# Reading an antibody interface with a YhbY family protein

The target is a YhbY family RNA-binding protein from Methylomicrobium lacus.

Target sequence (residues unprefixed): MNSTDKKQLRAEAHSQKPVIMIGQAGLTPAVLAEIEIALDCHELLKVRIRAEREDRQRISQEIIASTGAELIQMIGQIAVLYRSNPEKRIKKEAPIKKSKPKPKPKPKPKPKKDFTNRW

Starting antibody Fv (heavy chain H:, light chain L:, each numbered sequentially): VH: EVQLVESGGGVVQPGGSLRLSCAASGFTVSDYWMHWVRQAPGKGLEWVSVIGMSSSRIYYADSVKGRFSISRDDSKNSLYLQMNSLRTEDTALYYCAKMYIEYDYDLGSLHIALDVWGQGTTVTVSS VL: QSVLTQPPSASGTPGQRVTISCSGSSSNIGGSGVNWYQQLPGTAPKLLIYSNNYRASGVPDRFSGSKSGTSASLAISGLQSEDEADYYCAAILLLGNNVFGGGTKLTVL

The predicted pose of the binder on its target:
Amino acid sequence: MNSTDKKQLRAEAHSQKPVIMIGQAGLTPAVLAEIEIALDCHELLKVRIRAEREDRQRISQEIIASTGAELIQMIGQIAVLYRSNPEKRIKKEAPIKKSKPKPKPKPKPKPKKDFTNRW
Amino acid sequence: EVQLVESGGGVVQPGGSLRLSCAASGFTVSDYWMHWVRQAPGKGLEWVSVIGMSSSRIYYADSVKGRFSISRDDSKNSLYLQMNSLRTEDTALYYCAKMYIEYDYDLGSLHIALDVWGQGTTVTVSS
Amino acid sequence: QSVLTQPPSASGTPGQRVTISCSGSSSNIGGSGVNWYQQLPGTAPKLLIYSNNYRASGVPDRFSGSKSGTSASLAISGLQSEDEADYYCAAILLLGNNVFGGGTKLTVL
């Protein structure tokens, strides 16, 4: 990926909230599975790595090696990852949802959270 | 009306092959991670395989690696499982299932589950 | 073999509260959410609980889930005869062995 493409991805990522947090358990097979699914769905992904600097570097390298994602940017605890999904892009060239100049994306509604979800 | 319908099951001898189909309606298969899950008679659920939105994101259970191949055909909105070198322990009811995915930015995680299942198609491997 | 362990059976009488356990490890339950599926006799599985404690659409309040460390639990309060089914916990794991627990047959006495 060239530097112009990386600059565009950093700009797009700026307003996104982190999608996946890596906490006390670290980078487990289950967390890697979540990252794989998220990259396949979004291509561009923010991961918060709650660890010290040396551990953050090691964990980010492990994610890259395991997923084949490219590290676009590292800001503090946030790793910005990108992995192209050309099959998704081809399918999305079909007739358009009305794409307009955007405010920040809102989080998806949490359809089950409106129910009695305080357990 | 979201629905999955499996077909292609049957009786084969050990070493034989079968191709299972799963036809989807009410949603586009390529928009979701799609699974095969099987259940041997009187036994529990066993995950078999998954294909992601990207065709390069394919995973198999160790018990079927090298023998089974998952695929999809977007023009037919269908999922497939090619089963080769079948063994008696592959005898089961085979389900296809759709993965539900929702982002929870407050929790920093995904909500992930198999929210839609077919009724299954029966595979019997016997001499 | 399953990476998640469930008791093979559980039982209760109508109106009672029953819990079904699911034991895993830091590799699965410790790092990710747990789902629960209900399978009534002769039917396909149905999603019951996702992400530890969220109920799927149409699931009654008497079903609840929880997770602590590497263990999860499904609780059924106000037990009814129609709750007689097999119950499976599941984790998200794309590599290796079976992501479903072995299943628990719940009998309503």
């Amino acid at each position: 990926m060239n530097s112009t493409d990386k600059k565009q991805l950093r700009a797009e990522a700026h307003s996104q909230k982190p999608v996946i947090m890596i906490g006390q358990a670290g980078l487990t097979p289950a967390v890697l599975a979540e990252i794989e699914i998220a990259l396949d769905c979004h291509e561009l992904l923010k991961v918060r790595i709650r660890a010290e600097r040396e551990d953050r570097q090691r964990i980010s390298q492990e994610i890259i090696a395991s997923t084949g994602a490219e590290l676009i940017q590292m800001i503090g605890q946030i790793a910005v990852l990108y992995r192209s999904n050309p099959e998704k892009r081809i399918k999305k060239e079909a007739p358009i949802k009305k794409s307009k100049p955007k405010p920040k994306p809102k989080p998806k509604p949490k359809p089950k959270k409106d129910f009695t979800n305080r357990w | 009306e979201v629905q999955l319908v499996e077909s292609g099951g049957g009786v084969v001898q050990p070493g034989g092959s079968l191709r299972l189909s799963c036809a989807a309606s009410g949603f586009t298969v390529s928009d979701y991670w799609m699974h095969w899950v099987r259940q041997a008679p009187g036994k529990g659920l066993e995950w078999v395989s998954v294909i992601g939105m990207s065709s390069s994101r394919i995973y198999y259970a160790d018990s079927v690696k090298g023998r089974f191949s998952i695929s999809r055909d977007d023009s037919k909105n269908s999922l497939y499982l090619q089963m080769n070198s079948l063994r008696t322990e592959d005898t089961a009811l085979y389900y296809c299932a759709k993965m539900y995915i929702e982002y929870d930015y407050d929790l920093g995680s995904l909500h992930i589950a198999l929210d839609v299942w077919g009724q299954g198609t029966t595979v019997t491997v016997s001499s | 073999q399953s990476v998640l362990t469930q008791p093979p059976s559980a039982s209760g009488t109508p109106g009672q509260r029953v819990t079904i356990s699911c034991s895993g490890s830091s590799s699965n339950i410790g790092g990710s959410g747990v789902n629960w599926y209900q399978q009534l006799p002769g039917t396909a599985p149905k999603l019951l609980i996702y992400s530890n404690n969220y109920r799927a659409s149409g699931v009654p309040d008497r079903f609840s889930g929880s997770k602590s460390g590497t263990s999860a639990s499904l609780a059924i309060s106000g037990l009814q005869s129609e709750d007689e089914a097999d119950y499976y916990c599941a984790a998200i794991l794309l590599l290796g062995n079976n992501v479903f627990g072995g299943g628990t047959k719940l009998t309503v006495l």

The structures and binding effects described here, however plausible, are computed rather than measured.

## Heavy-chain loops and the target's charged residues

Candidate 1 changes W to Y at position H:33, M to Y at H:53 and S to Q at H:55. Would binding suffer?

Prediction: Yes, severely. In the starting design, the first baseline, H:W33 rests against E36, I37 and D40, and H:M53 against D40 and C41. Both hydrogen-bond to D40, while H:S55 bonds to E87. The candidate cannot be placed reliably, and no single substitution can be blamed.

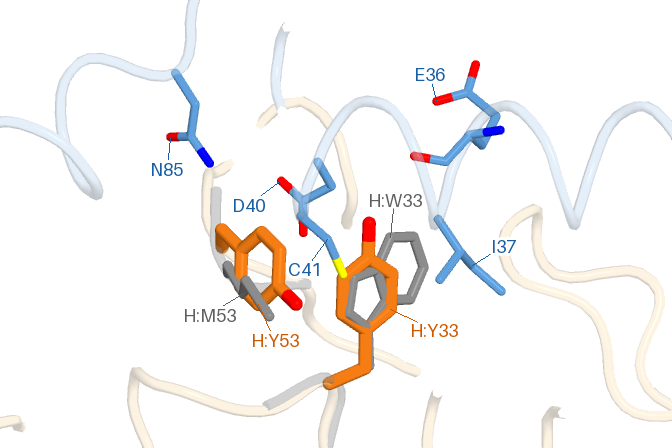
H:Y33 and H:Y53 are overlaid near I37, D40 and C41, with old side chains gray, new ones orange and target residues blue. Dashes in these pictures mark polar contacts in a single prediction; only those that persist from model to model count as bonds in the text.

Does binding get worse or better with candidate 2: W to F at position H:33, G to V at H:108 and S to D at L:57?

Prediction: Much worse, most likely. No dependable binding arrangement emerges. Phenylalanine cannot supply tryptophan's hydrogen bond to D40, and branched valine might disturb the backbone pairing of H:108 with M21. L:S57 has no steady contact to lose.

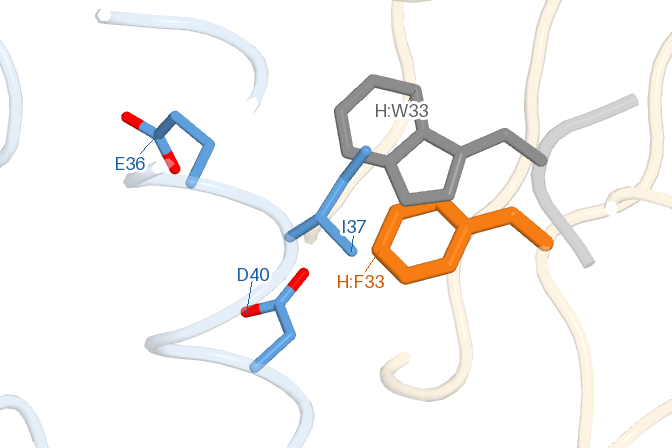
W to F at H:33 is shown with E36, I37 and D40.

What is the expected effect of candidate 3, S to G at position H:30?

Prediction: Essentially none, so the baseline stays. The pose shifts, and packing against K91 gives way to a backbone hydrogen bond with it. The serine side chain appears dispensable.

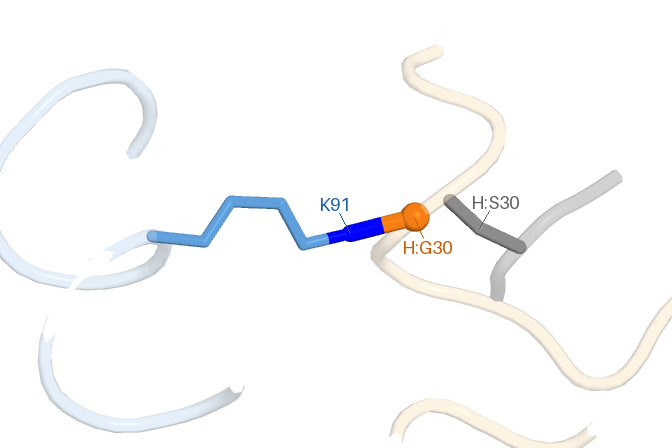
S to G at H:30 is shown with K91.

## CDR-H3, CDR-H2 and the surface from V19 to H42

What is the effect of candidate 4: R to N at position H:57, G to R at H:108 and N to L at L:53?

Prediction: Negative, and strongly so. The candidate's placement is uncertain, but asparagine cannot keep the salt bridge from H:R57 to E36. Arginine at H:108 may also bring positive charge too near the target's R48. L:N53 makes no lasting contact in the baseline.

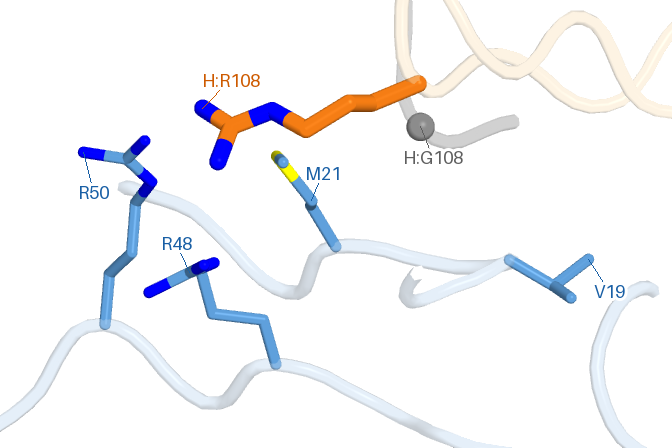
G to R at H:108 is overlaid near V19, M21, R48 and R50.

Candidate 5 changes R to Q at position H:57, G to Y at H:108 and R to E at L:55. Is it worse at binding than the baseline?

Prediction: Yes, far worse. Glutamine also lacks the charge to pair with E36, and a rigid tyrosine ring might crowd the backbone contact with M21. L:R55 has no regular target partner. Without a trustworthy pose, these explanations remain tentative.

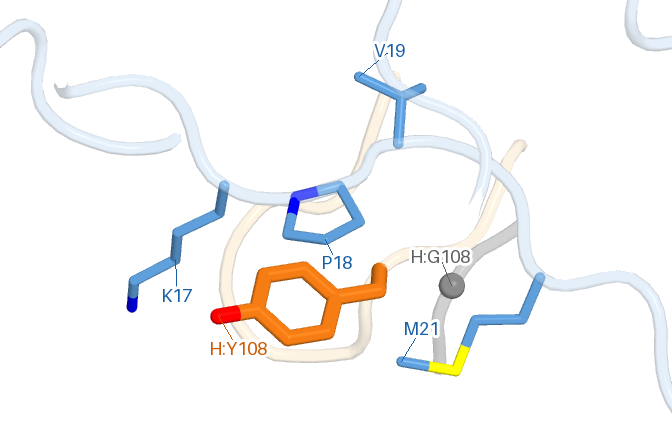
G to Y at H:108 is overlaid near K17, P18, V19 and M21.

Is candidate 6, Y to W at position H:103, a gain-of-affinity substitution?

Prediction: Yes, modelled affinity improves, and this becomes the baseline. Tyrosine lies against V19 and H42 and hydrogen-bonds to H42. Tryptophan gives up that bond but also reaches A38 and C41. As the pose adjusts, L:L93 meets E34 and L:L95 meets A33, while H:M99 leaves I37. Broader nonpolar packing may outweigh the losses.

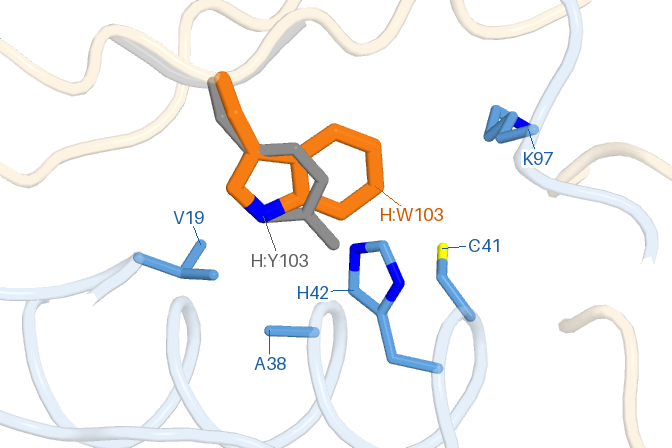
Y to W at H:103 is overlaid near V19, A38, C41 and H42.

If M to L at position H:53 were made, as in candidate 7, would binding suffer?

Prediction: Yes, greatly. H:M53 fits against D40 and C41, with its backbone bonded to D40. Leucine alone is enough to leave the complex without a reliable pose. Both residues are hydrophobic, so the site may need methionine's flexible, unbranched shape.

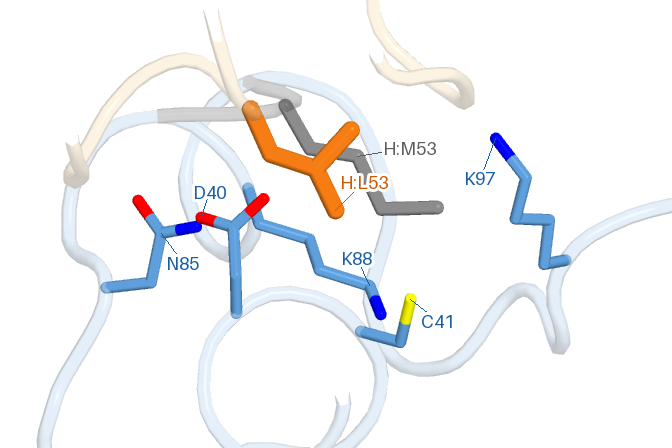
M to L at H:53 is overlaid near D40, C41 and N85.

Does binding get worse or better with candidate 8: T to L at position H:28, V to F at H:29 and W to P at H:103?

Prediction: Better, most likely, and all three enter the baseline. H:28 and H:29 have no steady target contact before or after, and proline only grazes V19 and W119. In the shifted pose, H:Y105 gains P18 and L:L93 gains A30, while H:S55 loses a hydrogen bond to E87. The contacts do not readily explain the gain; a change in loop shape is one possibility.

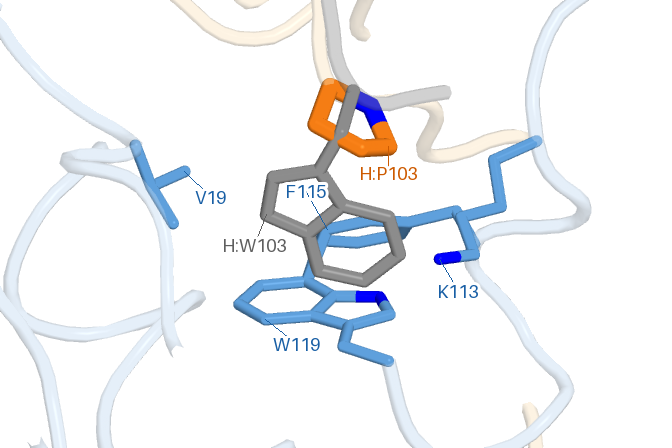
W to P at H:103 is overlaid near V19, F115 and W119.

## Backbone contacts at D40, E87, V19 and M21

What is the expected effect of candidate 9, S to D at position H:56?

Prediction: It is expected to diminish binding sharply. Neither residue steadily touches the target, yet the pose moves and backbone hydrogen bonds from H:S54 to D40 and H:S55 to E87 disappear. Added negative charge is plausibly repelled by this acidic surface.

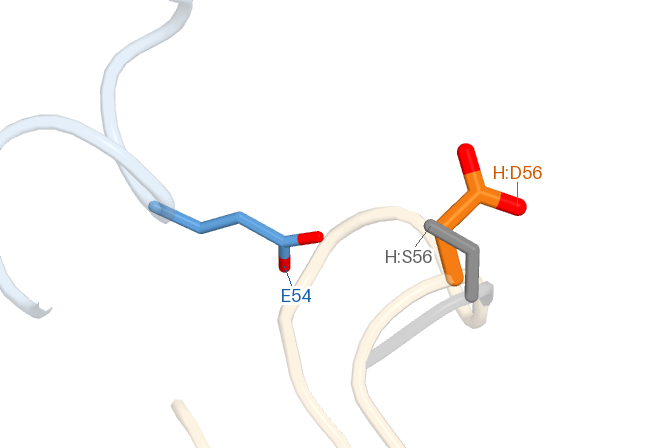
S to D at H:56 is overlaid with the target's E54 in view.

How does candidate 10 affect binding, with G to Y at position H:26, S to D at H:109 and L to T at L:93?

Prediction: Negatively, by a wide margin. H:S109 pairs its backbone with that of V19, whereas aspartate merely brushes P18 and V19. L:93 trades packing on A30 for a glancing touch of A33, and H:26 stays out of contact. Backbone bonds to D40 and E87 also vanish. The lost hydrogen bonds may outweigh new packing elsewhere.

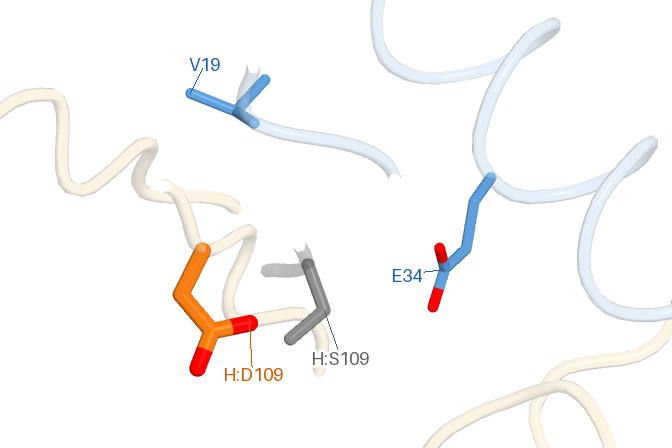
S to D at H:109 is shown with V19 and E34.

Candidate 11 changes G to E at position H:108, I to L at H:112 and S to A at L:32. Is it worse at binding than the baseline?

Prediction: No, it is better, and all three carry forward. H:E108 keeps the backbone bond with M21, packs against I20, M21 and R48, and forms a salt bridge with R48. H:L112 settles onto I37, which isoleucine only skims, while L:32 still just brushes A30.

Glycine is therefore not essential at H:108. Charge pairing could explain why glutamate fits where candidates with valine, arginine or tyrosine fare poorly, but none of these substitutions is tested alone.

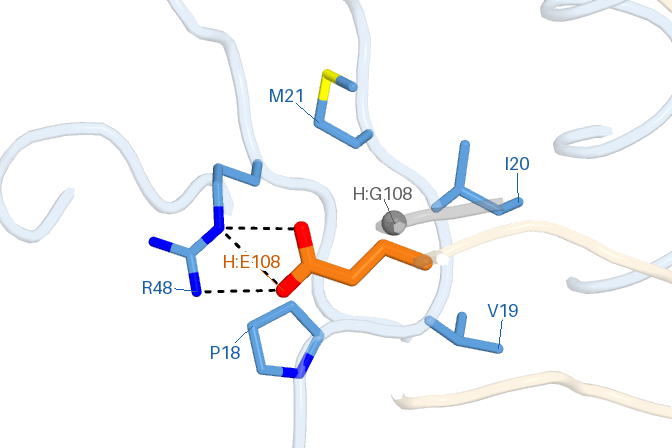
G to E at H:108 is shown with I20, M21 and R48.

## The target's tail and the helix around I37

Is candidate 12, E to L at position H:102, a gain-of-affinity substitution?

Prediction: No, computed affinity is about unchanged, and the baseline stands. Glutamate makes only faint contact with F115, and leucine makes no steady contact, so this side chain seems to contribute little.

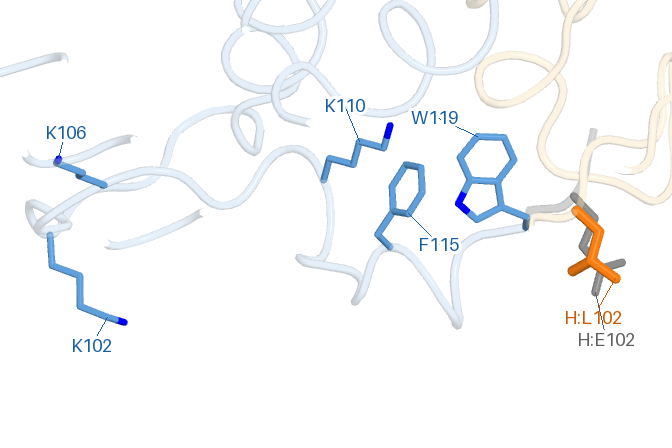
E to L at H:102 is shown with the target's K106, K110 and F115.

Candidate 13 changes S to Y at position H:54, A to F at L:32 and Y to N at L:50. Would binding suffer?

Prediction: Yes, it would. H:Y54 exchanges a backbone bond to D40 for packing against N85, E87 and K88. L:F32 reaches A33, E34 and I37, while L:50 remains out of contact. In the shifted pose, H:W33 and H:M53 also lose their hydrogen bonds to D40. The new contacts, including a salt bridge from H:R57 to D40, apparently cannot compensate.

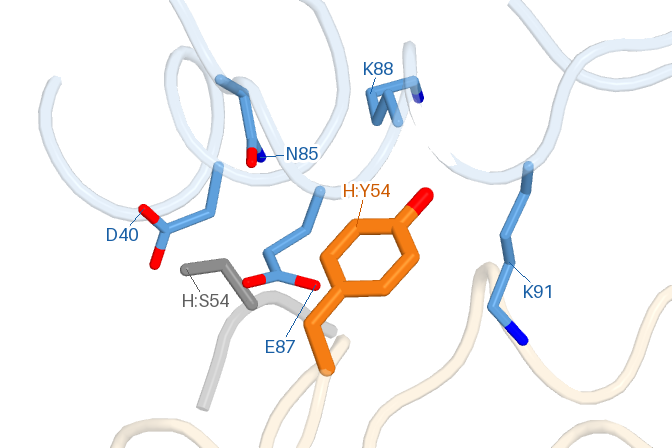
S to Y at H:54 is shown with D40, N85, E87 and K88.

Does binding get worse or better with candidate 14: W to R at position H:33, R to W at H:57 and M to W at H:99?

Prediction: Much worse, most likely. The substitutions remove the ring covering I37 and D40, the charge paired with E36, and a flexible side chain against I37. No convincing pose results, and their separate costs are unknown.

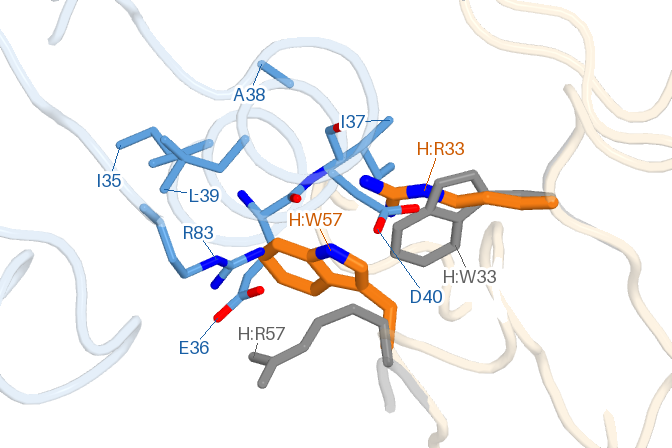
H:R33 and H:W57 are overlaid near E36, I37, D40 and R83.

What is the expected effect of candidate 15: Y to H at position H:100, E to D at H:102 and A to W at L:32?

Prediction: Binding is expected to weaken greatly. The old contacts explain little: H:Y100 has no steady partner, while H:E102 and L:A32 only graze F115 and A30, respectively. The candidate has no reliable placement. Lost internal loop support or crowding by tryptophan could be responsible.

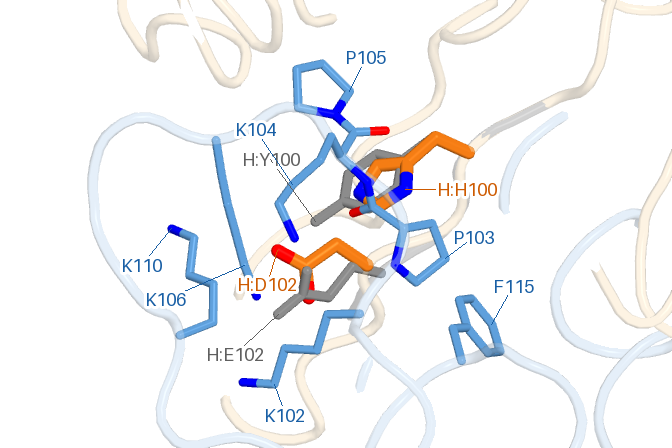
H:H100 and H:D102 are overlaid with the target's K106, K110 and F115 in view.

What is the effect of candidate 16: Y to F at position H:59, L to D at H:112 and S to R at L:57?

Prediction: Negative, markedly so. The antibody adopts a different pose. H:59 loses its light touch on E36, H:112 loses I37, and L:57 still has no steady contact. Placing a charge where leucine meets hydrophobic I37 is a plausible cause, though it is not isolated.

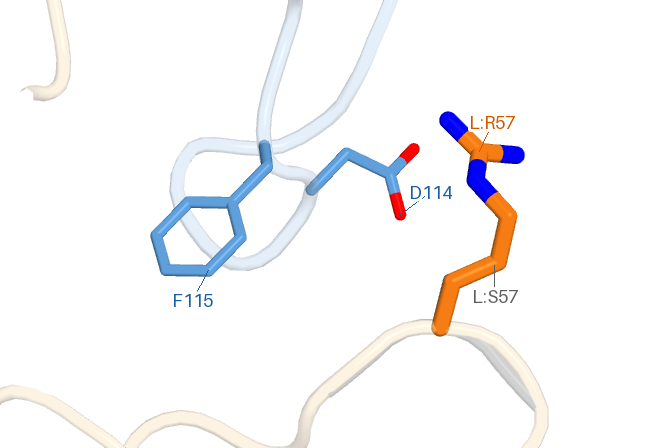
S to R at L:57 is overlaid with the target's D114 and F115 in view.

## The whole interface

Candidate 11 is the best overall and is predicted to bind far better than the start, with a confidently modelled interface. It carries H:L28, H:F29, H:P103, H:E108, H:L112 and L:A32.

Final sequence: VH: EVQLVESGGGVVQPGGSLRLSCAASGFLFSDYWMHWVRQAPGKGLEWVSVIGMSSSRIYYADSVKGRFSISRDDSKNSLYLQMNSLRTEDTALYYCAKMYIEPDYDLESLHLALDVWGQGTTVTVSS VL: QSVLTQPPSASGTPGQRVTISCSGSSSNIGGAGVNWYQQLPGTAPKLLIYSNNYRASGVPDRFSGSKSGTSASLAISGLQSEDEADYYCAAILLLGNNVFGGGTKLTVL

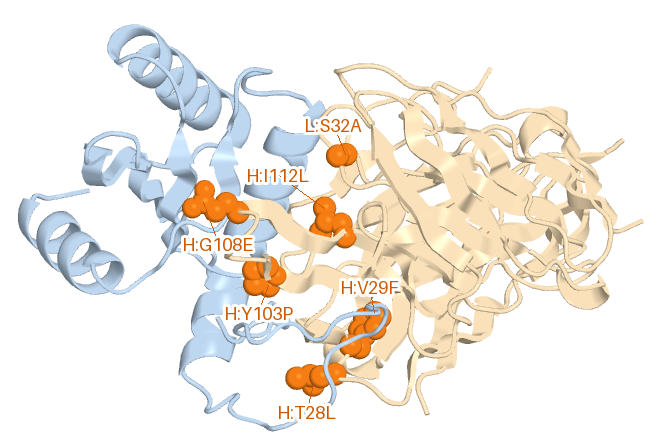
The final complex shows the target in pale blue and the binder in pale orange, with side chains that differ from the start as orange spheres.

The predictions favor hydrophobic cover for I37, supplied by H:W33, H:M99, H:I101, H:L110, H:L112 and L:L94. Beside it, they favor hydrogen bonds to D40 from H:W33 and the backbones of H:53 and H:54, with flexible methionine at H:53. The backbones of H:108 and H:109 pair with M21 and V19. The favored charges are complementary: positive at H:57 for E36, and negative at H:108 for R48.

The clearest predicted penalties are for leucine at H:53 and aspartate at H:56. Combined substitutions also caution against replacing H:W33 or H:R57, adding bulky rings at H:54 or L:32, and putting aspartate at H:109 or H:112.